Biochemist: The target is a T9SS type A sorting domain-containing protein from Dinghuibacter: MAPHRLYAQTSPLPNPDESEKVVKVYPVPAVTFVNFEFQKDYDKSNSLVIYNFIGKKVYETVSMPAKLTLNVSDYYRGLYIYQVRNKTGEIIDSGKFLVTK

The starting binder is a nanobody, numbered sequentially along its chain: QVQLVESGGGLVQSGDSLRLSCTASGRTSGIVNMGWYRQAPGKRRELVADILITGMTFYADSVKGRFTISRDNTKDTVYLQMNSLKPEDTAVYYCNAFDNDEDEEYWGKGTQVTVSS

Modelled complex:
């Protein structure tokens, strides 16, 4: 069993090892903006889709920049899910973030 | 308050299947998603699969095509069907739920899945 102290096992959403992520998402929780920043293997044809907690698509782009800053001040508070896909449609990263007010 | 109870973990051989279940009880009306995370020794806890109240599903790349998350239409129970298991799937699997009305996240105690070669 992995040591509990290393990861604060009772924490809310996981804070995964950033060296293994393709895209770093911050801040979490987000208030006014959230950044999606490629850590490696950036390609101009990568796409980003964001869904709200009822599964509605609230953001989409087919050519995301290496660092995307998204204004979420008009988003309802709550849970959001993102998917980053390559040009062949394969998911290369996905995760969750929380918008708070 | 919500409680999550997992079941279905165990020791299996490479190529086998397992089905995990997780039942939420208590004040479940605000739960908008339930899902599964896993943590292998020496590794960070990672999202495996998630299902929204609407039925939309999300998967980690490493399990796509092999694992299926589903939800009981009338209950606060989710299932993770794990097919074609590999030794790298060995981990403690944790059920997770998020209550969007209360901004509360809930975790199960975890169930061990061990896949031998």
């Amino acid at each position: 069993m992995a040591p509990h102290r290393l990861y604060a096992q009772t924490s809310p959403l996981p804070n995964p090892d950033e060296s293994e992520k393709v895209v770093k998402v911050y801040p979490v929780p987000a208030v006014t903006f959230v950044n999606f920043e490629f850590q490696k293997d950036y390609d101009k044809s990568n796409s980003l889709v964001i869904y709200n907690f009822i599964g509605k698509k609230v953001y989409e782009t087919v050519s995301m920049p290496a660092k995307l800053t998204l204004n979420v001040s008009d988003y309802y508070r709550g849970l959001y899910i993102y998917q980053v896909r390559n040009k062949t449609g394969e998911i290369i990263d996905s995760g969750k973030f929380l918008v708070t007010k | 308050q919500v409680q999550l109870v997992e079941s279905g973990g165990g020791l299996v051989q490479s190529g086998d299947s397992l089905r995990l279940s997780c039942t939420a009880s208590g004040r479940t009306s605000g739960i908008v998603n339930m899902g599964w995370y896993r943590q292998a020794p020496g590794k960070r806890r990672e999202l495996v699969a998630d299902i929204l109240i609407t039925g939309m599903t999300f998967y980690a790349d490493s399990v796509k095509g092999r694992f299926t998350i589903s939800r009981d239409n009338t209950k606060d129970t989710v299932y993770l069907q794990m097919n074609s298991l590999k030794p790298e799937d060995t981990a403690v699997y944790y059920c997770n739920a998020f209550d969007n009305d209360e901004d509360e996240e809930y975790w199960g105690k975890g169930t061990q899945v061990t896949v031998s070669s």

Structural biologist: Structures and outcomes alike are computed, so each verdict rests on a model's score for the interface and not on an experiment.

Biochemist: What does D to R at position 50, in the binder's CDR2, do?

Structural biologist: It is predicted to be harmful. D50 forms a salt bridge with target K96, and with arginine the model finds no reliable placement for the binder. A positive charge facing that lysine plausibly turns attraction into repulsion. The starting sequence remains the parent.

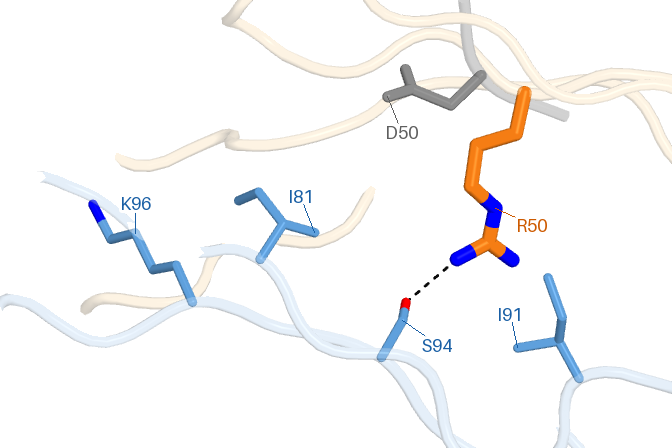
D to R at position 50 near target I81 and K96, with the old side chain gray, the new one orange and target residues blue. Dashes in these pictures mark polar contacts in a single prediction; some don't hold up in repeat predictions, and the text doesn't count them.

Biochemist: And L to W at position 52, also in CDR2?

Structural biologist: That gives a poorer predicted binder, so leucine stays. L52 rests against target I81, whereas the tryptophan variant cannot be placed with confidence. The large ring may not fit the space.

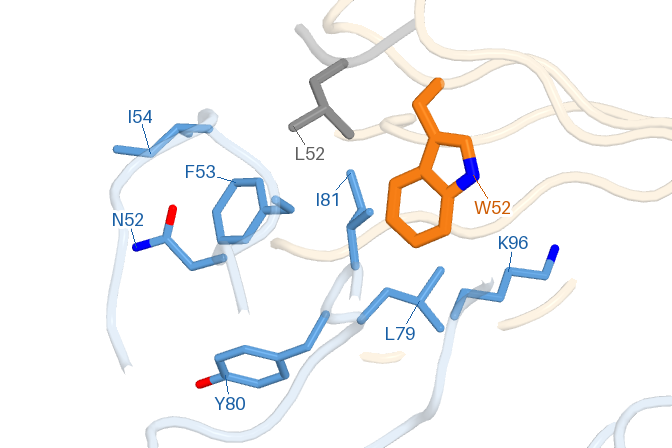
L to W at position 52, with target F53, I54 and I81.

Biochemist: The next step pairs M to K at position 56, in CDR2, with D to E at position 103, in CDR3.

Structural biologist: The pair is far superior by the score and becomes the parent sequence. Binder K56 lies against target Y51 and G55, as methionine did. E103 keeps the salt bridge to target R77 and, being one carbon longer, also touches L98 and hydrogen-bonds to T100. The binder shifts, bringing its K64 near the like-charged target R85. The extra reach is an appealing explanation, but neither mutation is tested alone.

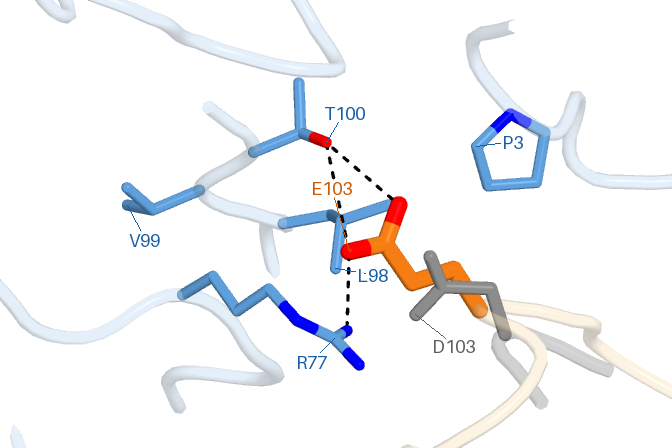
D to E at position 103, with target R77, L98 and T100.

Biochemist: What about N to Q at both positions 96 and 100, in CDR3?

Structural biologist: Together they are predicted to be very harmful, and are dropped. Binder Q96 still hydrogen-bonds to target K96. Q100 stays against target F53 but loses G78, and its hydrogen bond moves from the backbone of L79 to that of R77. The binder shifts, and its D101 loses a backbone hydrogen bond to R77. The longer amide at 100 may misalign the loop, though this step cannot separate the mutations.

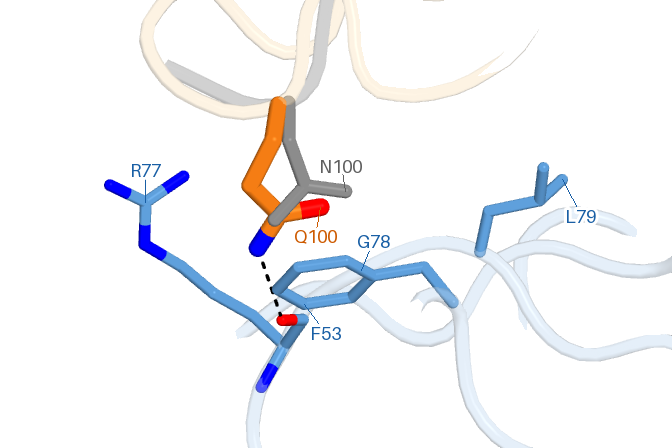
N to Q at position 100, with target F53, R77, G78 and L79.

Biochemist: How does D to Y at position 50 fare?

Structural biologist: It is inferior by the score, so aspartate stays. Tyrosine trades the salt bridge with target K96 for a hydrogen bond and packing against L79, I81 and K96, while binder E105 pairs with the lysine. Binder N100 loses its contact with target G78 and its backbone bond to R77. The added packing apparently does not repay those losses.

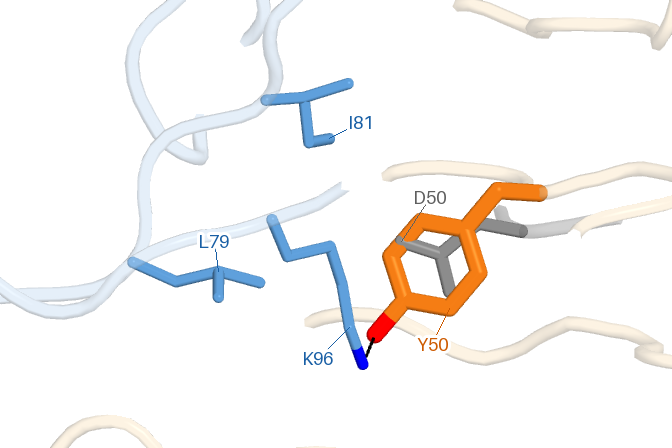
D to Y at position 50, with target L79, I81 and K96.

Biochemist: Suppose we combine D to E at position 50 with F to T at position 58, in CDR2.

Structural biologist: The result is a much poorer predicted binder and is not kept. In the parent, D50 pairs with target K96 and F58 covers target Y51 and I81; the variant has no dependable binding position. The longer acid, the missing ring or both could be responsible.

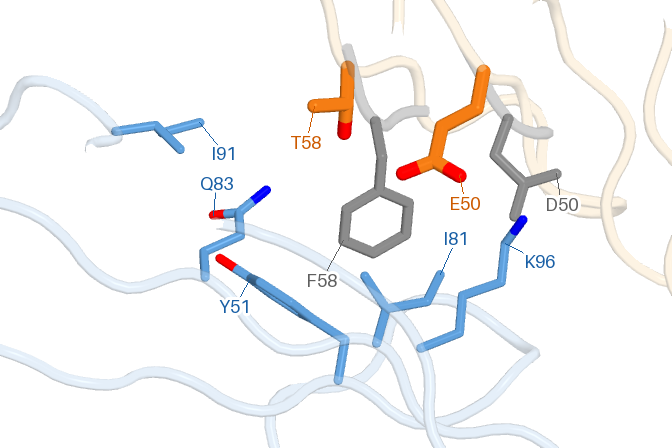
D to E at position 50 and F to T at position 58, with target Y51, I81 and K96.

Biochemist: What happens with N to L at position 33, in CDR1?

Structural biologist: This mutation is predicted to be helpful and joins the parent sequence. Asparagine only grazes target L79 and K96, while leucine settles against both. A nonpolar side chain probably suits L79 and the hydrocarbon stem of the lysine, enough to outweigh binder L52 losing touch with target I54.

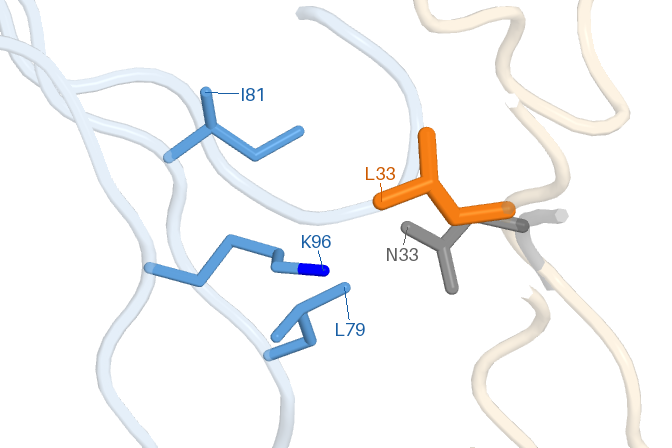
N to L at position 33, with target L79, I81 and K96.

Biochemist: And L to F at position 52?

Structural biologist: It is far inferior by the score, and leucine is retained. Phenylalanine keeps leucine's contacts with target F53 and I81 and adds I54 and G55, so the contacts alone don't explain the drop. Taken with the tryptophan result, it suggests that this spot accommodates aromatic bulk poorly.

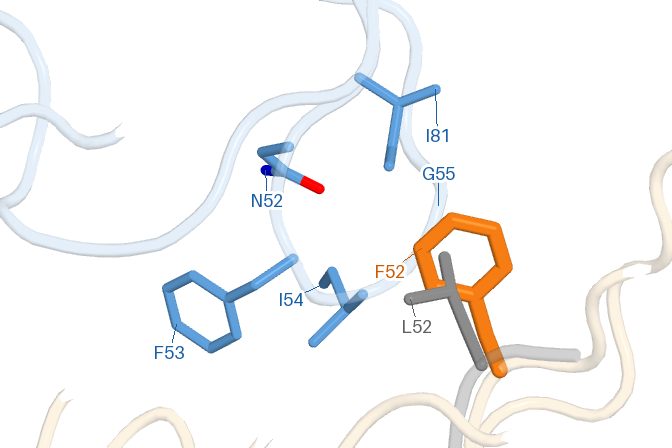
L to F at position 52, with target F53, I54, G55 and I81.

Biochemist: Next come F to E at position 98 and E to D at position 104, both in CDR3.

Structural biologist: They make a poorer predicted binder, and the parent stands. Binder F98 lies against the target's hydrophobic L6, L79 and L98; glutamate keeps only L79 and adds K96. D104 loses the salt bridge E104 made with target R5. Around target R77, binder D101 gains a salt bridge, but E103 loses its own, and the backbone bonds from N100 and D101 disappear. A charge among leucines seems unfavorable, although either mutation could contribute.

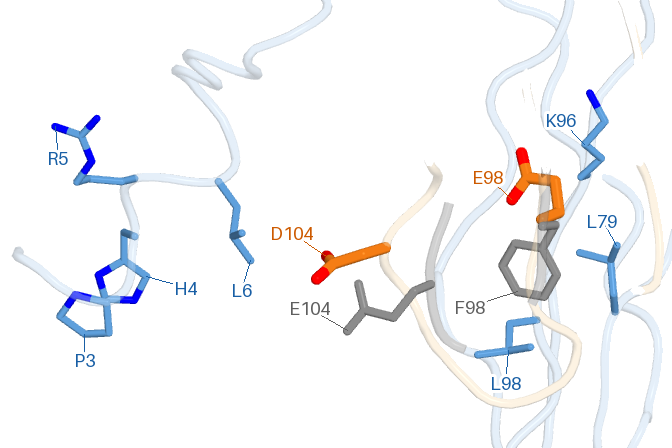
F to E at position 98 and E to D at position 104, with target R5, L6, L79 and L98.

Biochemist: What of S to F at position 29, in CDR1, with I to Y at position 53, in CDR2?

Structural biologist: This combination is superior by the score and becomes the parent sequence. Position 29 makes no lasting target contact with either residue. Binder I53 makes none either, but Y53 reaches target F53 and I54, an exposed hydrophobic pair that should suit a ring. Binder E105 loses a backbone hydrogen bond to target H4. Tyrosine offers the visible explanation, but an indirect effect of F29 cannot be excluded.

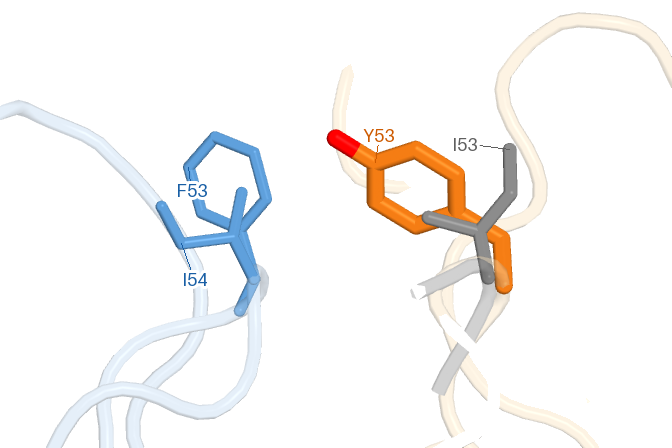
I to Y at position 53, with target F53 and I54.

Biochemist: Then consider L to A at position 33 with L to P at position 52.

Structural biologist: That is predicted to be severely harmful, so both leucines stay. In the parent, L33 touches target L79, I81 and K96, and L52 touches F53 and I81. Without them the model cannot settle on a complex. Alanine removes hydrophobic bulk and proline may distort CDR2, but their shares are unknown.

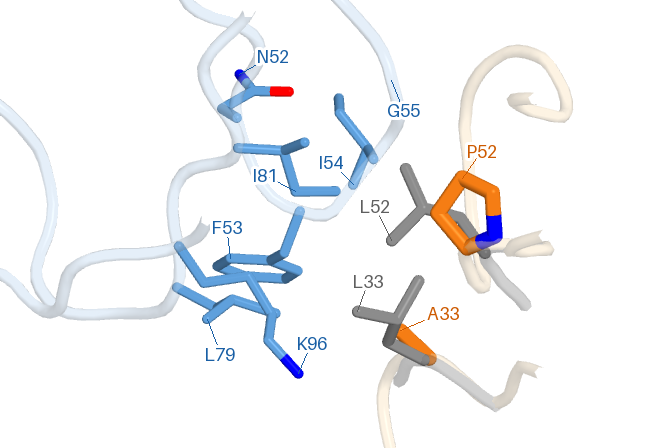
L to A at position 33 and L to P at position 52, laid onto the earlier design's pose, with target F53, L79 and I81.

Biochemist: How about I to L at position 31, in CDR1, with E to R at position 104?

Structural biologist: The pair is predicted to be harmless but no help, and is not adopted. Neither residue at 31 holds a steady target contact. Binder E104 now rests on target Y7, whereas arginine only brushes R5, and binder E103 gains a hydrogen bond to target T100. Tolerating a charge reversal suggests that 104 is peripheral.

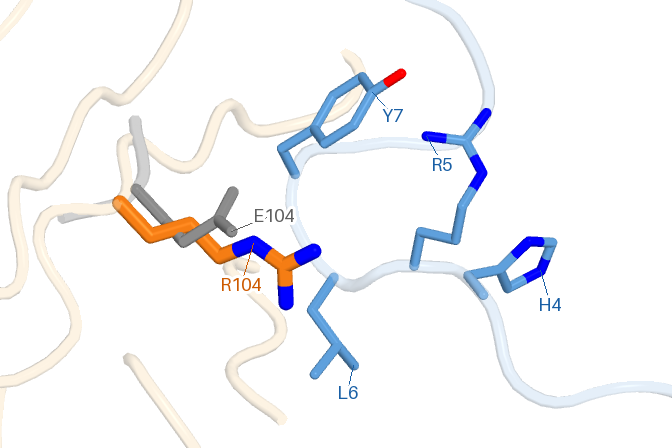
E to R at position 104, with target R5 and Y7.

Biochemist: What follows from Y to I at position 53 with N to L at position 100?

Structural biologist: A far poorer predicted binder, which is discarded. Binder I53 gives up tyrosine's packing on target F53 and I54. L100 still touches target F53 and G78, but its side chain cannot hydrogen-bond to the L79 backbone. Binder D101 also loses its backbone bond to target R77, and binder R44 leaves target E20. Both mutations remove contacts, so neither takes the blame alone.

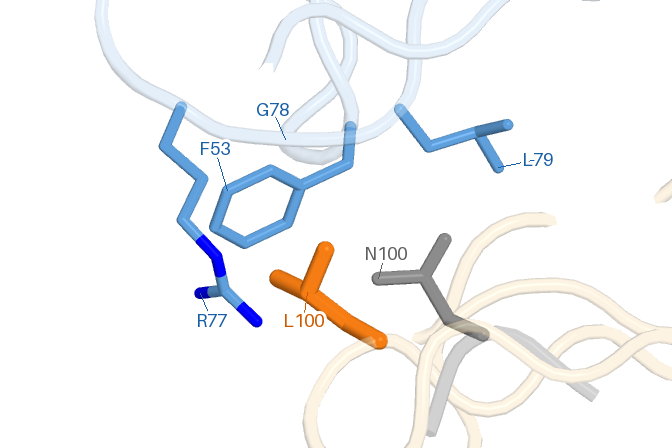
N to L at position 100, with target F53, G78 and L79.

Biochemist: And D to N at position 99, in CDR3, with E to R at position 104?

Structural biologist: The score is about level, and the parent is unchanged. Position 99 stays clear of the target either way. R104 exchanges packing on target Y7 for a glancing touch on H4, and binder E103 again bonds to target T100. Neither acidic charge appears essential.

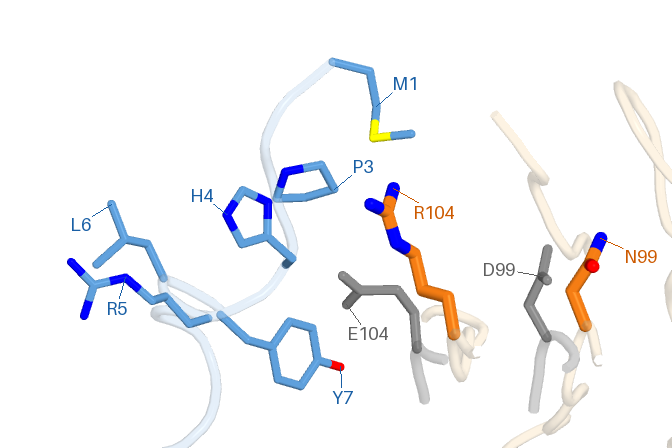
D to N at position 99 and E to R at position 104, with target H4 and Y7.

Biochemist: What does N to D at position 100 do by itself?

Structural biologist: It is predicted to be harmful, so asparagine stays. Aspartate keeps the contacts with target F53, G78 and the L79 backbone, and adds a salt bridge and backbone bond to R77. However, binder D101 loses its backbone bond to R77, and binder N96 its hydrogen bond to target K96. The new charge may compromise the rest of the loop's fit.

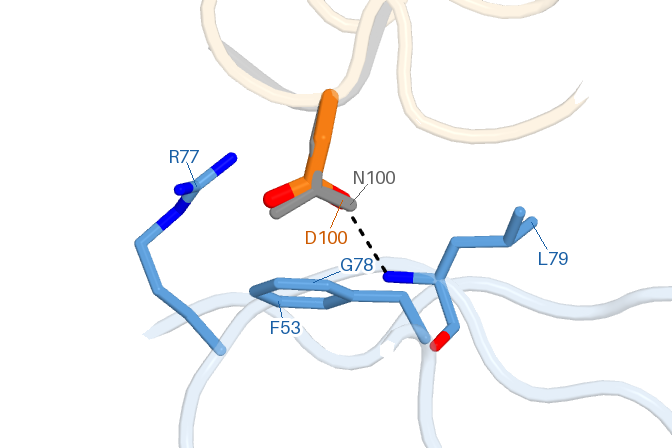
N to D at position 100, with target F53, R77, G78 and L79.

Biochemist: Now take Y to W at position 53 with F to P at position 58.

Structural biologist: This variant is much inferior by the score and is set aside. Binder W53 touches target I54 and hydrogen-bonds to the F53 backbone, but no longer packs against F53. P58 keeps target I81 and gains a backbone bond to Q83, yet loses Y51. Binder Y59 reaches target S94, while binder T54, D61 and D101 lose hydrogen bonds to target I54, I91 and R77, respectively. Either mutation might drive this broad rearrangement.

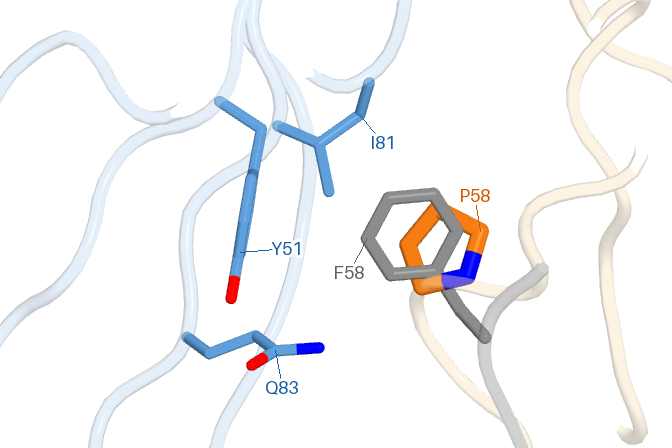
F to P at position 58, with target Y51, I81 and Q83.

Biochemist: What about N to Q at position 96 alone?

Structural biologist: It is predicted to be neutral and is not carried forward. Glutamine scarcely reaches target K96, losing asparagine's hydrogen bond, and the lysine's salt bridge passes from binder E105 to D50. Binder R44 gains contact with target D17, and binder E103 with target T100. This tolerance points to position 100 as the likelier problem in the earlier double glutamine variant, although the parent has since changed.

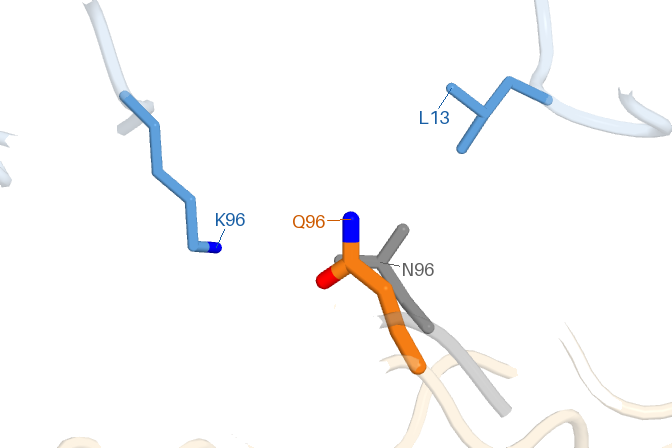
N to Q at position 96, with target L13 and K96.

Biochemist: And I to L at position 31 with D to N at position 99?

Structural biologist: They are predicted to be harmless, with no gain, so the parent stands. Neither position engages the target steadily before or after, which probably explains the indifference.

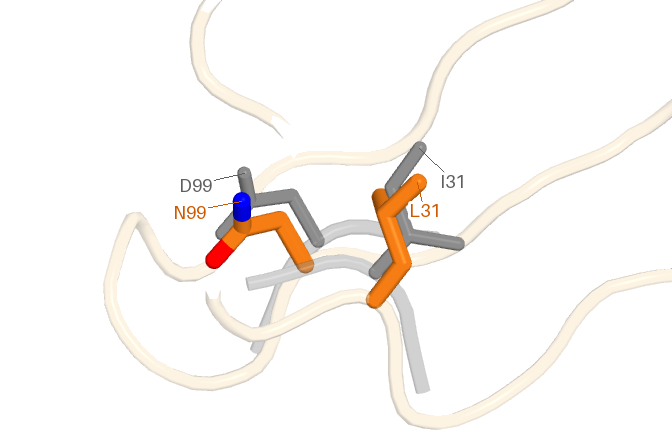
I to L at position 31 and D to N at position 99, with no target residue close enough to draw.

Biochemist: Which design comes out best overall?

Structural biologist: The one carrying S to F at position 29, N to L at 33, I to Y at 53, M to K at 56 and D to E at 103. It is a far better predicted binder than the start, with a confidently modelled interface: QVQLVESGGGLVQSGDSLRLSCTASGRTFGIVLMGWYRQAPGKRRELVADILYTGKTFYADSVKGRFTISRDNTKDTVYLQMNSLKPEDTAVYYCNAFDNDEEEEYWGKGTQVTVSS

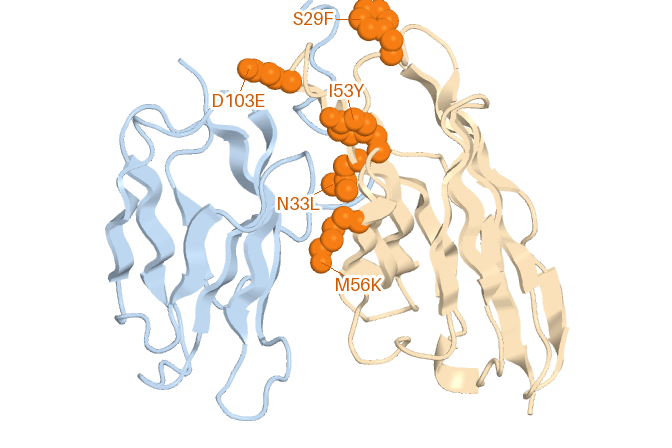
The final complex, with the target pale blue, the binder pale orange and side chains that differ from the start as orange spheres.

Biochemist: So what does this target want from a binder?

Structural biologist: The predictions favor well-fitted hydrophobic cover over target Y51, F53, I54, L79, I81 and L98. The binder supplies leucines at 33 and 52 and aromatic rings at 53, 58 and 98. The leucines have direct support from single mutations, while the rings are tested only in pairs.

Around that patch, the predictions favor a short neutral amide at binder 100 for the target's L79 backbone, and acids near its positive charges: binder E103 for R77, and D50 and E105 for K96. In the best design E105 makes that salt bridge, though every replacement of D50 tried on earlier parents fares worse. Binder positions 31, 99 and 104 tolerate the changes tried, as does glutamine at 96.

The predictions argue against arginine or tyrosine at binder 50, aromatic rings at 52 and aspartate at 100, and, less directly, against stripping hydrophobic bulk from 33, 58 or 98. Extra contacts at one position are not enough when the surrounding fit suffers.